A nanobody against an enterococcal PqqD family protein

The target was a PqqD family protein from Enterococcus, possibly a single domain of it, and the binder was a 125-residue nanobody. Residues were numbered sequentially along each chain, not by an antibody scheme.

Target sequence: MLAINNKTTYDIRKNSIIISNGQDGFKLDDLVSITLFKEIVGKKKCSKKELISLTLSRFNLDEKQLSTVEQEVSNFISQLVAVNILEVI

Starting nanobody: EVQLVESGGGLVQPGGSLRLSCAASGVTFSDYYAGWFRQAPGKGREFVATHGRSRDSDRTNYADSVKGRFTISRDNAGNSVYLQMNSLRAEDTAVYYCLFLQRRDGDGVDFDTYWGQGTQVTVSS

Predicted complex (target, then binder):
């Protein structure tokens, strides 16, 4: 399960999200990353599986694209966990 | 080109210690995060530890399962990150991968992500 780290602050804008981990500032400005981050915020706890399913359904992707979506979601998660924006709970 | 080389893995008894090292080449070392993930047989990679862009220990984060037992540290001058693993348990058996995240832009989440090849840690009697 994934959640927003308790030291993370963010500002959701129309076409971007501005995020701070208390040390560094970050910007999400691509539609997929914005969608995934908003889902985690809204649910407070998300699984990787839920984020993959959301990506497939929201962007009308099929099973031929599953491996690519899994890789992209996994990279998103790994990067944000490594910079302490997300945490594994 | 960025290359990461892990070392320090091996076979150790429960309660023992190991120190993993990850040496990086081909990076500009001022603005990267460094960390460790692990993968046990039949499982996905799981987060272990990360260190922020400075040598300040306040910028470390750990998975709950390793807190108090593992310590991440880094040597920016030597382009290395380390994982000191104490009080090892059977469930720590995994291939350990180091990870470097280099920011391309000042405030973007546009990282170049680099993984090492992995080093095996086996905790067994």
């Amino acid at each position: 399960m994934l959640a927003i780290n308790n030291k993370t602050t963010y500002d959701i804008r129309k076409n971007s999200i501005i995020i701070s981990n208390g040390q560094d500032g970050f910007k999400l400005d691509d539609l997929v990353s914005i969608t995934l981050f908003k889902e985690i915020v809204g649910k407070k706890k998300c699984s990787k599986k839920e984020l993959i399913s959301l990506t497939l359904s929201r962007f009308n992707l099929d099973e031929k694209q599953l491996s690519t979506v899994e890789q992209e979601v996994s990279n998103f998660i790994s990067q944000l966990v490594a910079v302490n924006i997300l945490e594994v709970i | 080109e960025v290359q990461l080389v892990e070392s320090g893995g091996g076979l150790v008894q429960p309660g023992g210690s190991l120190r993993l090292s990850c040496a990086a080449s081909g990076v500009t070392f001022s603005d990267y995060y460094a960390g460790w993930f692990r993968q046990a047989p039949g499982k996905g990679r799981e987060f272990v530890a990360t260190h922020g862009r400075s040598r300040d220990s306040d910028r470390t984060n750990y998975a709950d399962s390793v807190k108090g037992r593992f310590t991440i540290s880094r040597d920016n001058a030597g382009n290395s990150v380390y994982l000191q693993m104490n009080s090892l348990r059977a469930e720590d058996t995994a291939v350990y991968y180091c990870l470097f995240l280099q920011r391309r832009d000042g405030d973007g989440v546009d990282f170049d992500t680099y993984w090492g090849q992995g080093t095996q840690v086996t905790v067994s009697s």

The site had two parts: a loop and strand running from target N21 to K27, and a helical stretch from S78 to V83, followed by N84. The nanobody's CDRs reached both, while its framework lay against the helix. All structures were computed rather than measured, and every effect on binding was inferred from those models. Each round's replacements, all in the binder, were made in the best design so far, called the parent.

Round 1. R59F, L101W and V109L were made together. R59 in CDR2 had rested against target Q23. In CDR3, L101 had touched target Q79, A82 and V83, while V109 had met F26 and K27, with a backbone hydrogen bond to the latter. In this variant, the interaction with the target was predicted to be weakened. It could not be placed reliably on the target, so no contacts explained the loss.

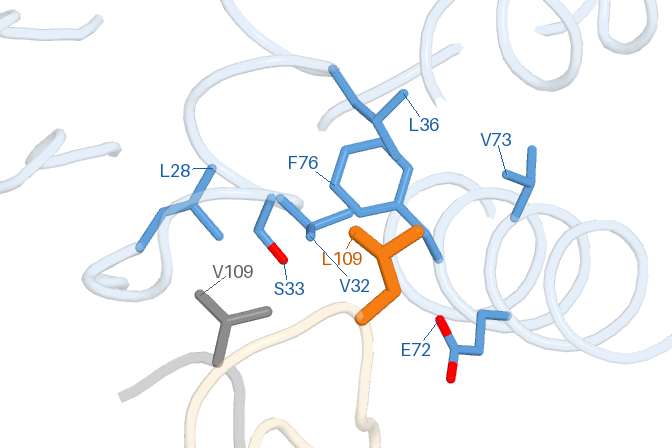
V109L overlaid on the parent's pose near target L28, V32 and F76, with the old side chain gray, the new one orange and target residues blue. Each close-up shows one of several predicted models, with close polar atoms joined by dashes; a bond that most other predictions lack is treated as absent in the text.

Round 2. T50I replaced a CDR2 threonine that had lain against target A82. The predicted effect on affinity was detrimental, and the binding pose became uncertain. Isoleucine keeps threonine's branching but is larger and has no hydroxyl, and either difference may have mattered so close to the helix.

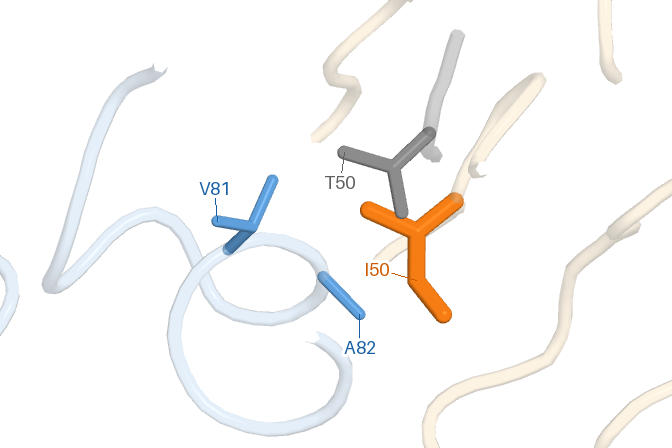
T50I beside target V81 and A82.

Round 3. T50I, again facing target A82, was combined with G106D and D107T at CDR3 positions that had made no lasting target contact. In comparison to the parent, this binder showed a predicted loss of affinity. Its placement was again unreliable. The loop replacements did not rescue T50I, and their own effects remained unknown.

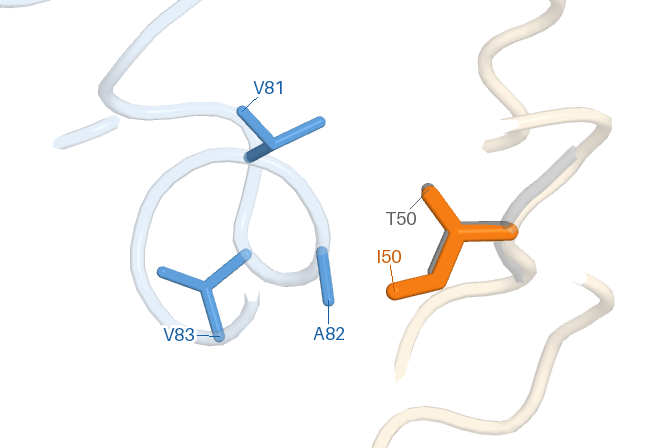
T50I overlaid on the parent's pose, with target V81, A82 and V83.

Round 4. Y33V, D107N and F111G came next. Y33 in CDR1 had hydrogen-bonded to target N21 and D24 and touched V83. In CDR3, F111 had lain against target F26 and V83, and D107 had been free. Here the replacements lowered predicted binding, and no dependable complex emerged. Removing two aromatic rings plausibly stripped the cover from target V83, though neither removal was isolated.

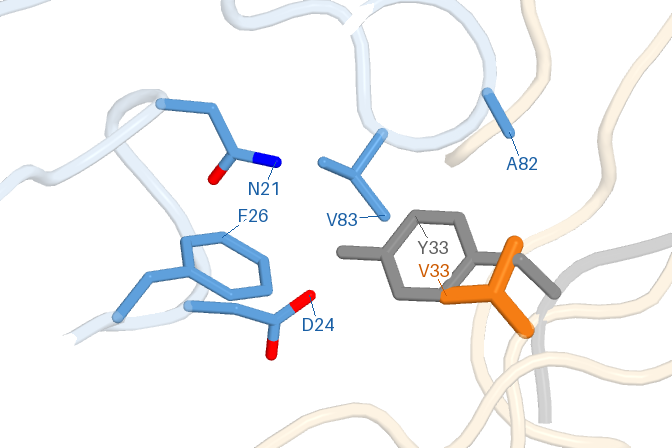
Y33V among target N21, D24, F26 and V83.

Round 5. Y33V was joined by L101F and D107I. Y33 had linked the target's loop to its helix, L101 had touched the helix, and D107 had lacked a steady partner. The modelled outcome for engagement of the target was a loss, with the pose unresolved. Valine cannot make tyrosine's side-chain hydrogen bonds, a possible cause shared with round 4.

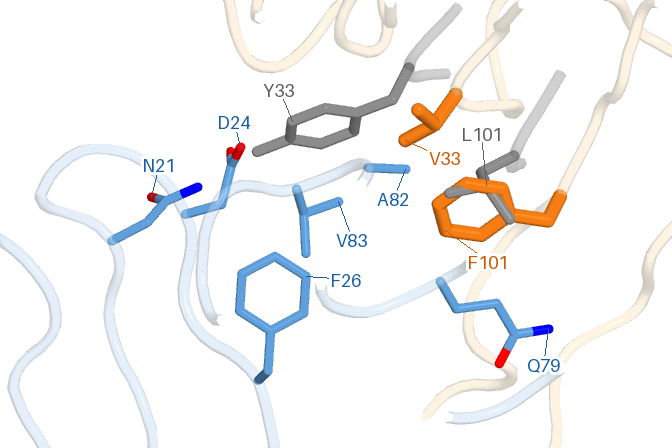
Y33V and L101F with target N21, D24, Q79, A82 and V83.

Round 6. Y33L, G106S and V109I altered the tyrosine at target N21, D24 and V83, an unengaged glycine, and the valine at target F26 and K27. Predicted affinity worsened, and the models gave no trustworthy arrangement. Leucine also lacks tyrosine's hydroxyl and reach, but the other replacements could have contributed.

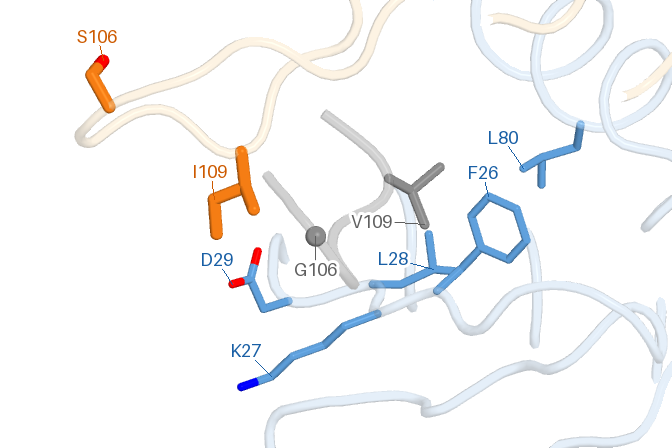
V109I and G106S overlaid on the parent's pose, near target F26, K27, L28 and D29.

Round 7. T50L alone revisited the threonine against target A82. The variant's interaction with the target was predicted to be weakened, and its position was uncertain. Since leucine and isoleucine branch differently yet both fared poorly, added bulk or the missing hydroxyl was a likelier cause than shape.

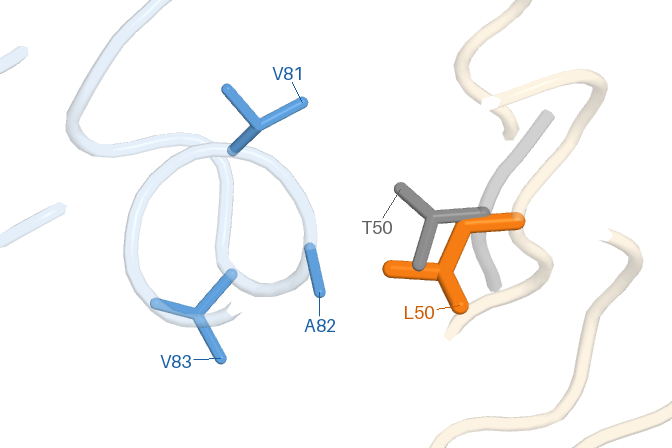
T50L beside target V81, A82 and V83.

Round 8. Y33L, R53I and V109A were combined. Y33 had hydrogen-bonded to target N21 and D24, R53 in CDR2 had formed a salt bridge with D24, and V109 had touched the strand. The expected effect on affinity was detrimental. No pose could be trusted, but taking two polar partners from the acidic D24 was a plausible cost.

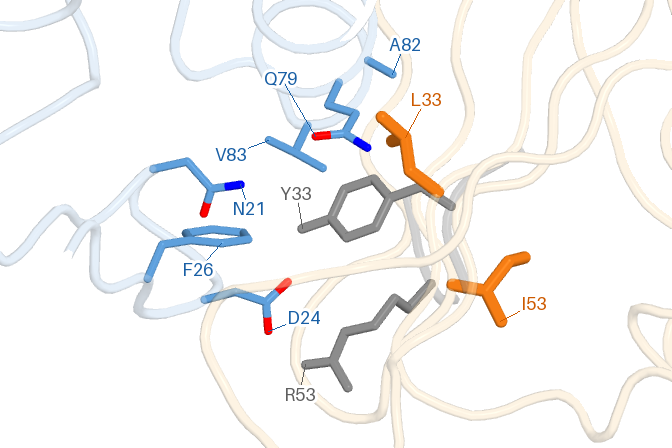
Y33L and R53I overlaid on the parent's pose, with target N21, D24, F26 and V83.

Round 9. G108Y replaced a CDR3 glycine that had held no steady contact. In comparison to the parent, this binder showed a predicted gain in affinity, and it became the new parent. The tyrosine lay across target I18, G25, F26 and K27. Binder V109 shifted its backbone hydrogen bond from K27 to G25, and binder F111 reached target L80. The ring probably helped by covering strand surface that glycine could not.

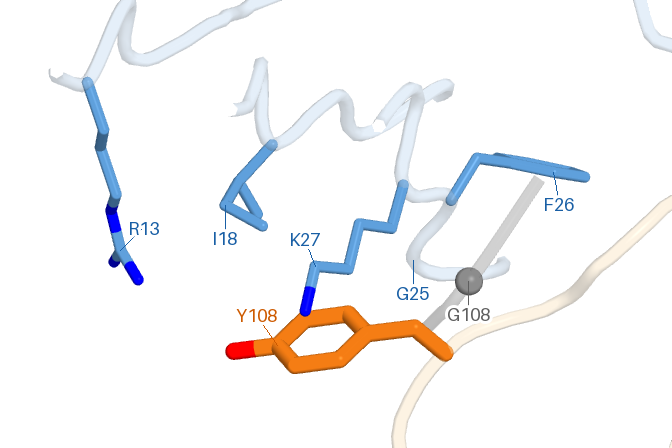
G108Y with target I18, G25, F26 and K27, the earlier binder overlaid on the variant's pose.

Round 10. Y33D, L101F and Y108E changed the tyrosine at target N21, D24 and V83, the leucine at Q79 and V83, and the new tyrosine on the strand. Here predicted binding fell sharply, and no reliable complex was found. Aspartate at position 33 may have been repelled by target D24, while glutamate gave up the ring gained in round 9.

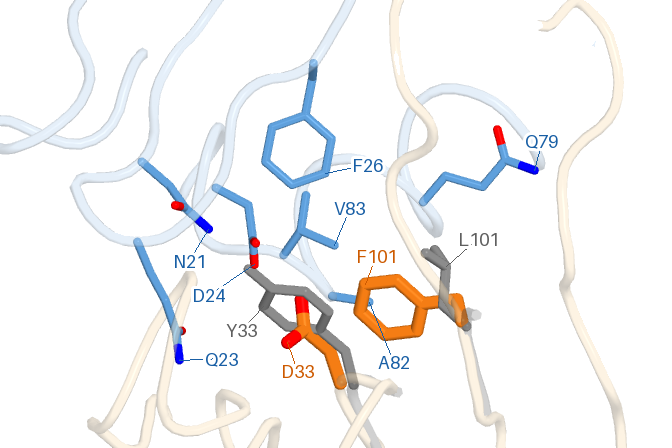
Y33D and L101F overlaid on the parent's pose, with target N21, D24, Q79 and V83.

Round 11. D105R, V109F and T113Q all lay in CDR3. D105 had lacked a steady partner, V109 had touched target F26 and bonded to the G25 backbone, and T113 had hydrogen-bonded to Q79. The modelled outcome was a large improvement in engagement, and all three were carried forward. F109 settled among target F26, L28, F76, Q79, L80 and I85 and formed a backbone hydrogen bond with K27, as did binder D107. Q113 kept the bond to Q79, and R105 only grazed D29. Binder R103 traded its salt bridge with D24 for contacts with G25 and F26, while Y108 left I18 and F26. Filling the hydrophobic pocket between strand and helix was the likeliest source of the gain, though V109F was not tested alone.

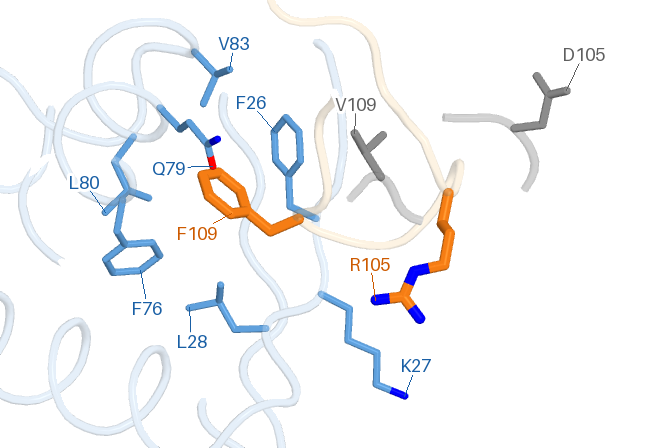
V109F and D105R with target F26, L28, F76 and L80, the earlier binder overlaid on the variant's pose.

Round 12. G52R in CDR2 accompanied G106P and D107G. G52 had been unengaged, G106 had brushed target G25, and D107 had bonded to the K27 backbone. Predicted affinity improved, and this variant became the parent. R52 took over the salt bridge to target D24 from binder R53, and framework F37 gained contact with target V81 and A82. G107 kept the backbone bond, which needs no side chain. P106 made no lasting contact, so any benefit from it may have come through loop shape.

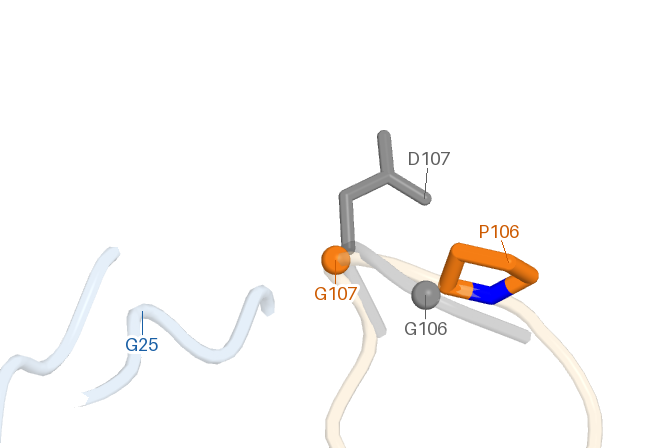
D107G and G106P near target G25.

Round 13. G107D, F109L and Q113E were made together. G107 had bonded to the target K27 backbone, F109 had filled the pocket, and Q113 had hydrogen-bonded to N75 and Q79. In this variant, the predicted interaction was greatly weakened. The backbone bonds survived, but L109 no longer reached target F76, Q79 or I85, E113 lost N75, and binder F37 left V81. An underfilled pocket was a likely cause, although the added negative charges may also have counted.

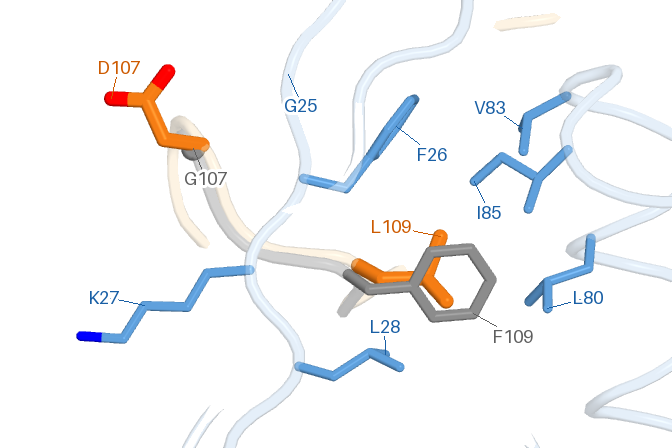
F109L and G107D with target F26, K27, L28, L80 and I85.

Round 14. T50A, Y108R and F109L followed. T50 had touched target A82 and hydrogen-bonded to its backbone, Y108 had lain against K27 and D29, and F109 had occupied the pocket. The predicted effect on affinity was strongly detrimental. A50 lost the hydrogen bond, binder F37 left V81 and A82, and L109 fell short as before. R108 formed a salt bridge with target D29, but binder R105 lost its own, and the new charge sat near the positive K27. Each replacement thus had a plausible cost.

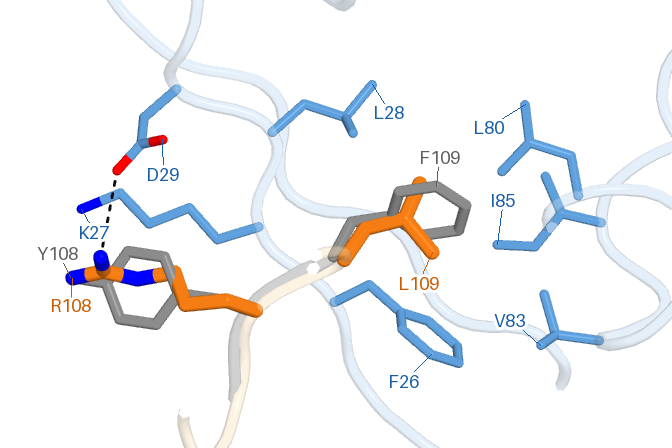
F109L and Y108R with target K27, L28, D29, L80 and I85.

Round 15. Y33T alone replaced the tyrosine that had hydrogen-bonded to target N21 and D24 and touched F26 and V83. In comparison to the parent, this binder showed a large predicted loss of affinity. Threonine made only glancing contact with A82 and V83, and binder F37 lost A82. A hydroxyl was apparently not enough without the ring that carried it to the target's loop.

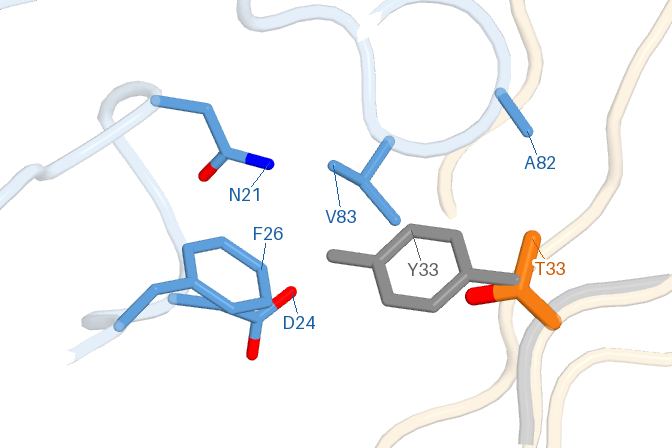
Y33T among target N21, D24, F26, A82 and V83.

Round 16. Y33Q, T50F and R103Y altered the same tyrosine, the threonine at target A82, and a CDR3 arginine that had touched F26 and bonded to the G25 backbone. Here predicted binding dropped steeply, and the pose was indeterminate. The result fitted the earlier losses at positions 33 and 50 but said little about R103.

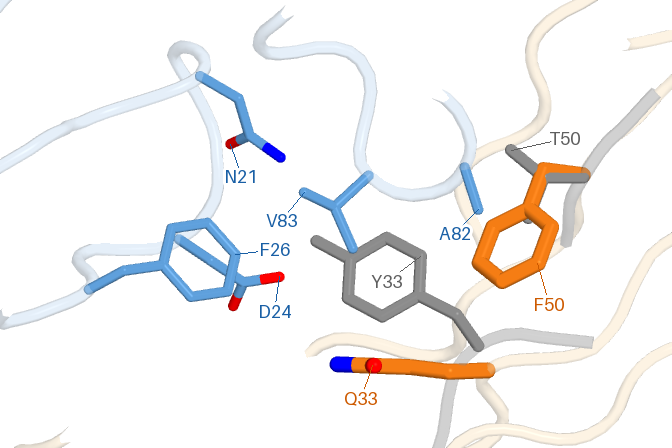
Y33Q and T50F overlaid on the parent's pose, with target N21, D24, A82 and V83.

Round 17. R52G removed the arginine that had lain against target D24 and formed a salt bridge with it. The modelled outcome for engagement was a loss. G52 made no steady contact, and although binder R53 resumed the bridge, F37 lost target V81 and A82. This single reversal supported a role for R52 in the gain of round 12, perhaps because bridging from that position seated the framework better against the helix.

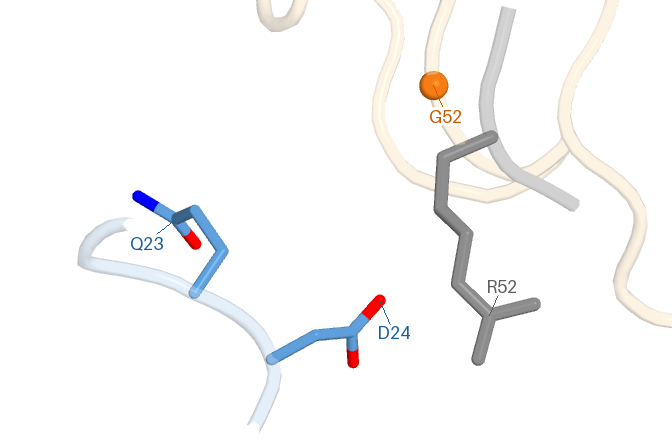
R52G beside target Q23 and D24.

The best design overall came from round 12 and carried G52R, D105R, G106P, D107G, G108Y, V109F and T113Q. It was predicted to bind far better than the starting nanobody, with a confidently modelled interface.

Final nanobody: EVQLVESGGGLVQPGGSLRLSCAASGVTFSDYYAGWFRQAPGKGREFVATHRRSRDSDRTNYADSVKGRFTISRDNAGNSVYLQMNSLRAEDTAVYYCLFLQRRRPGYFDFDQYWGQGTQVTVSS

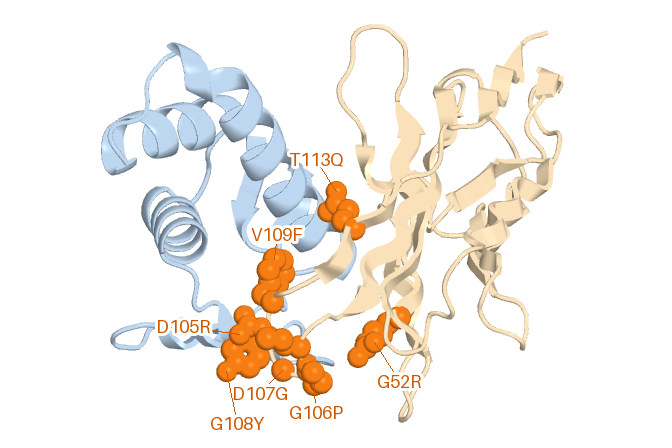
The final complex, with the target pale blue, the binder pale orange and side chains differing from the start as orange spheres.

The predictions favored aromatic side chains at the center of this site. Binder Y33 supplied both a ring for target F26 and V83 and hydrogen bonds to N21 and D24. F109 filled the pocket lined by target F26, L28, F76, L80 and I85, while Y108 covered the strand and F111 lay over F26 and V83. Backbone bonds from positions 107 and 109 held target K27, and framework F37 and F47 rested on the helix.

Around that core, the models favored arginine at binder position 52 for target D24 and a small hydroxyl-bearing residue at 50 for A82. Arginine at 105 for target D29 and glutamine at 113 for N75 and Q79 also fitted, though neither was tested alone. The predictions argued against shorter side chains at 33 and bulky hydrophobic ones at 50. On evidence from combined replacements only, they also disfavored leucine in place of F109 and charged residues at 108.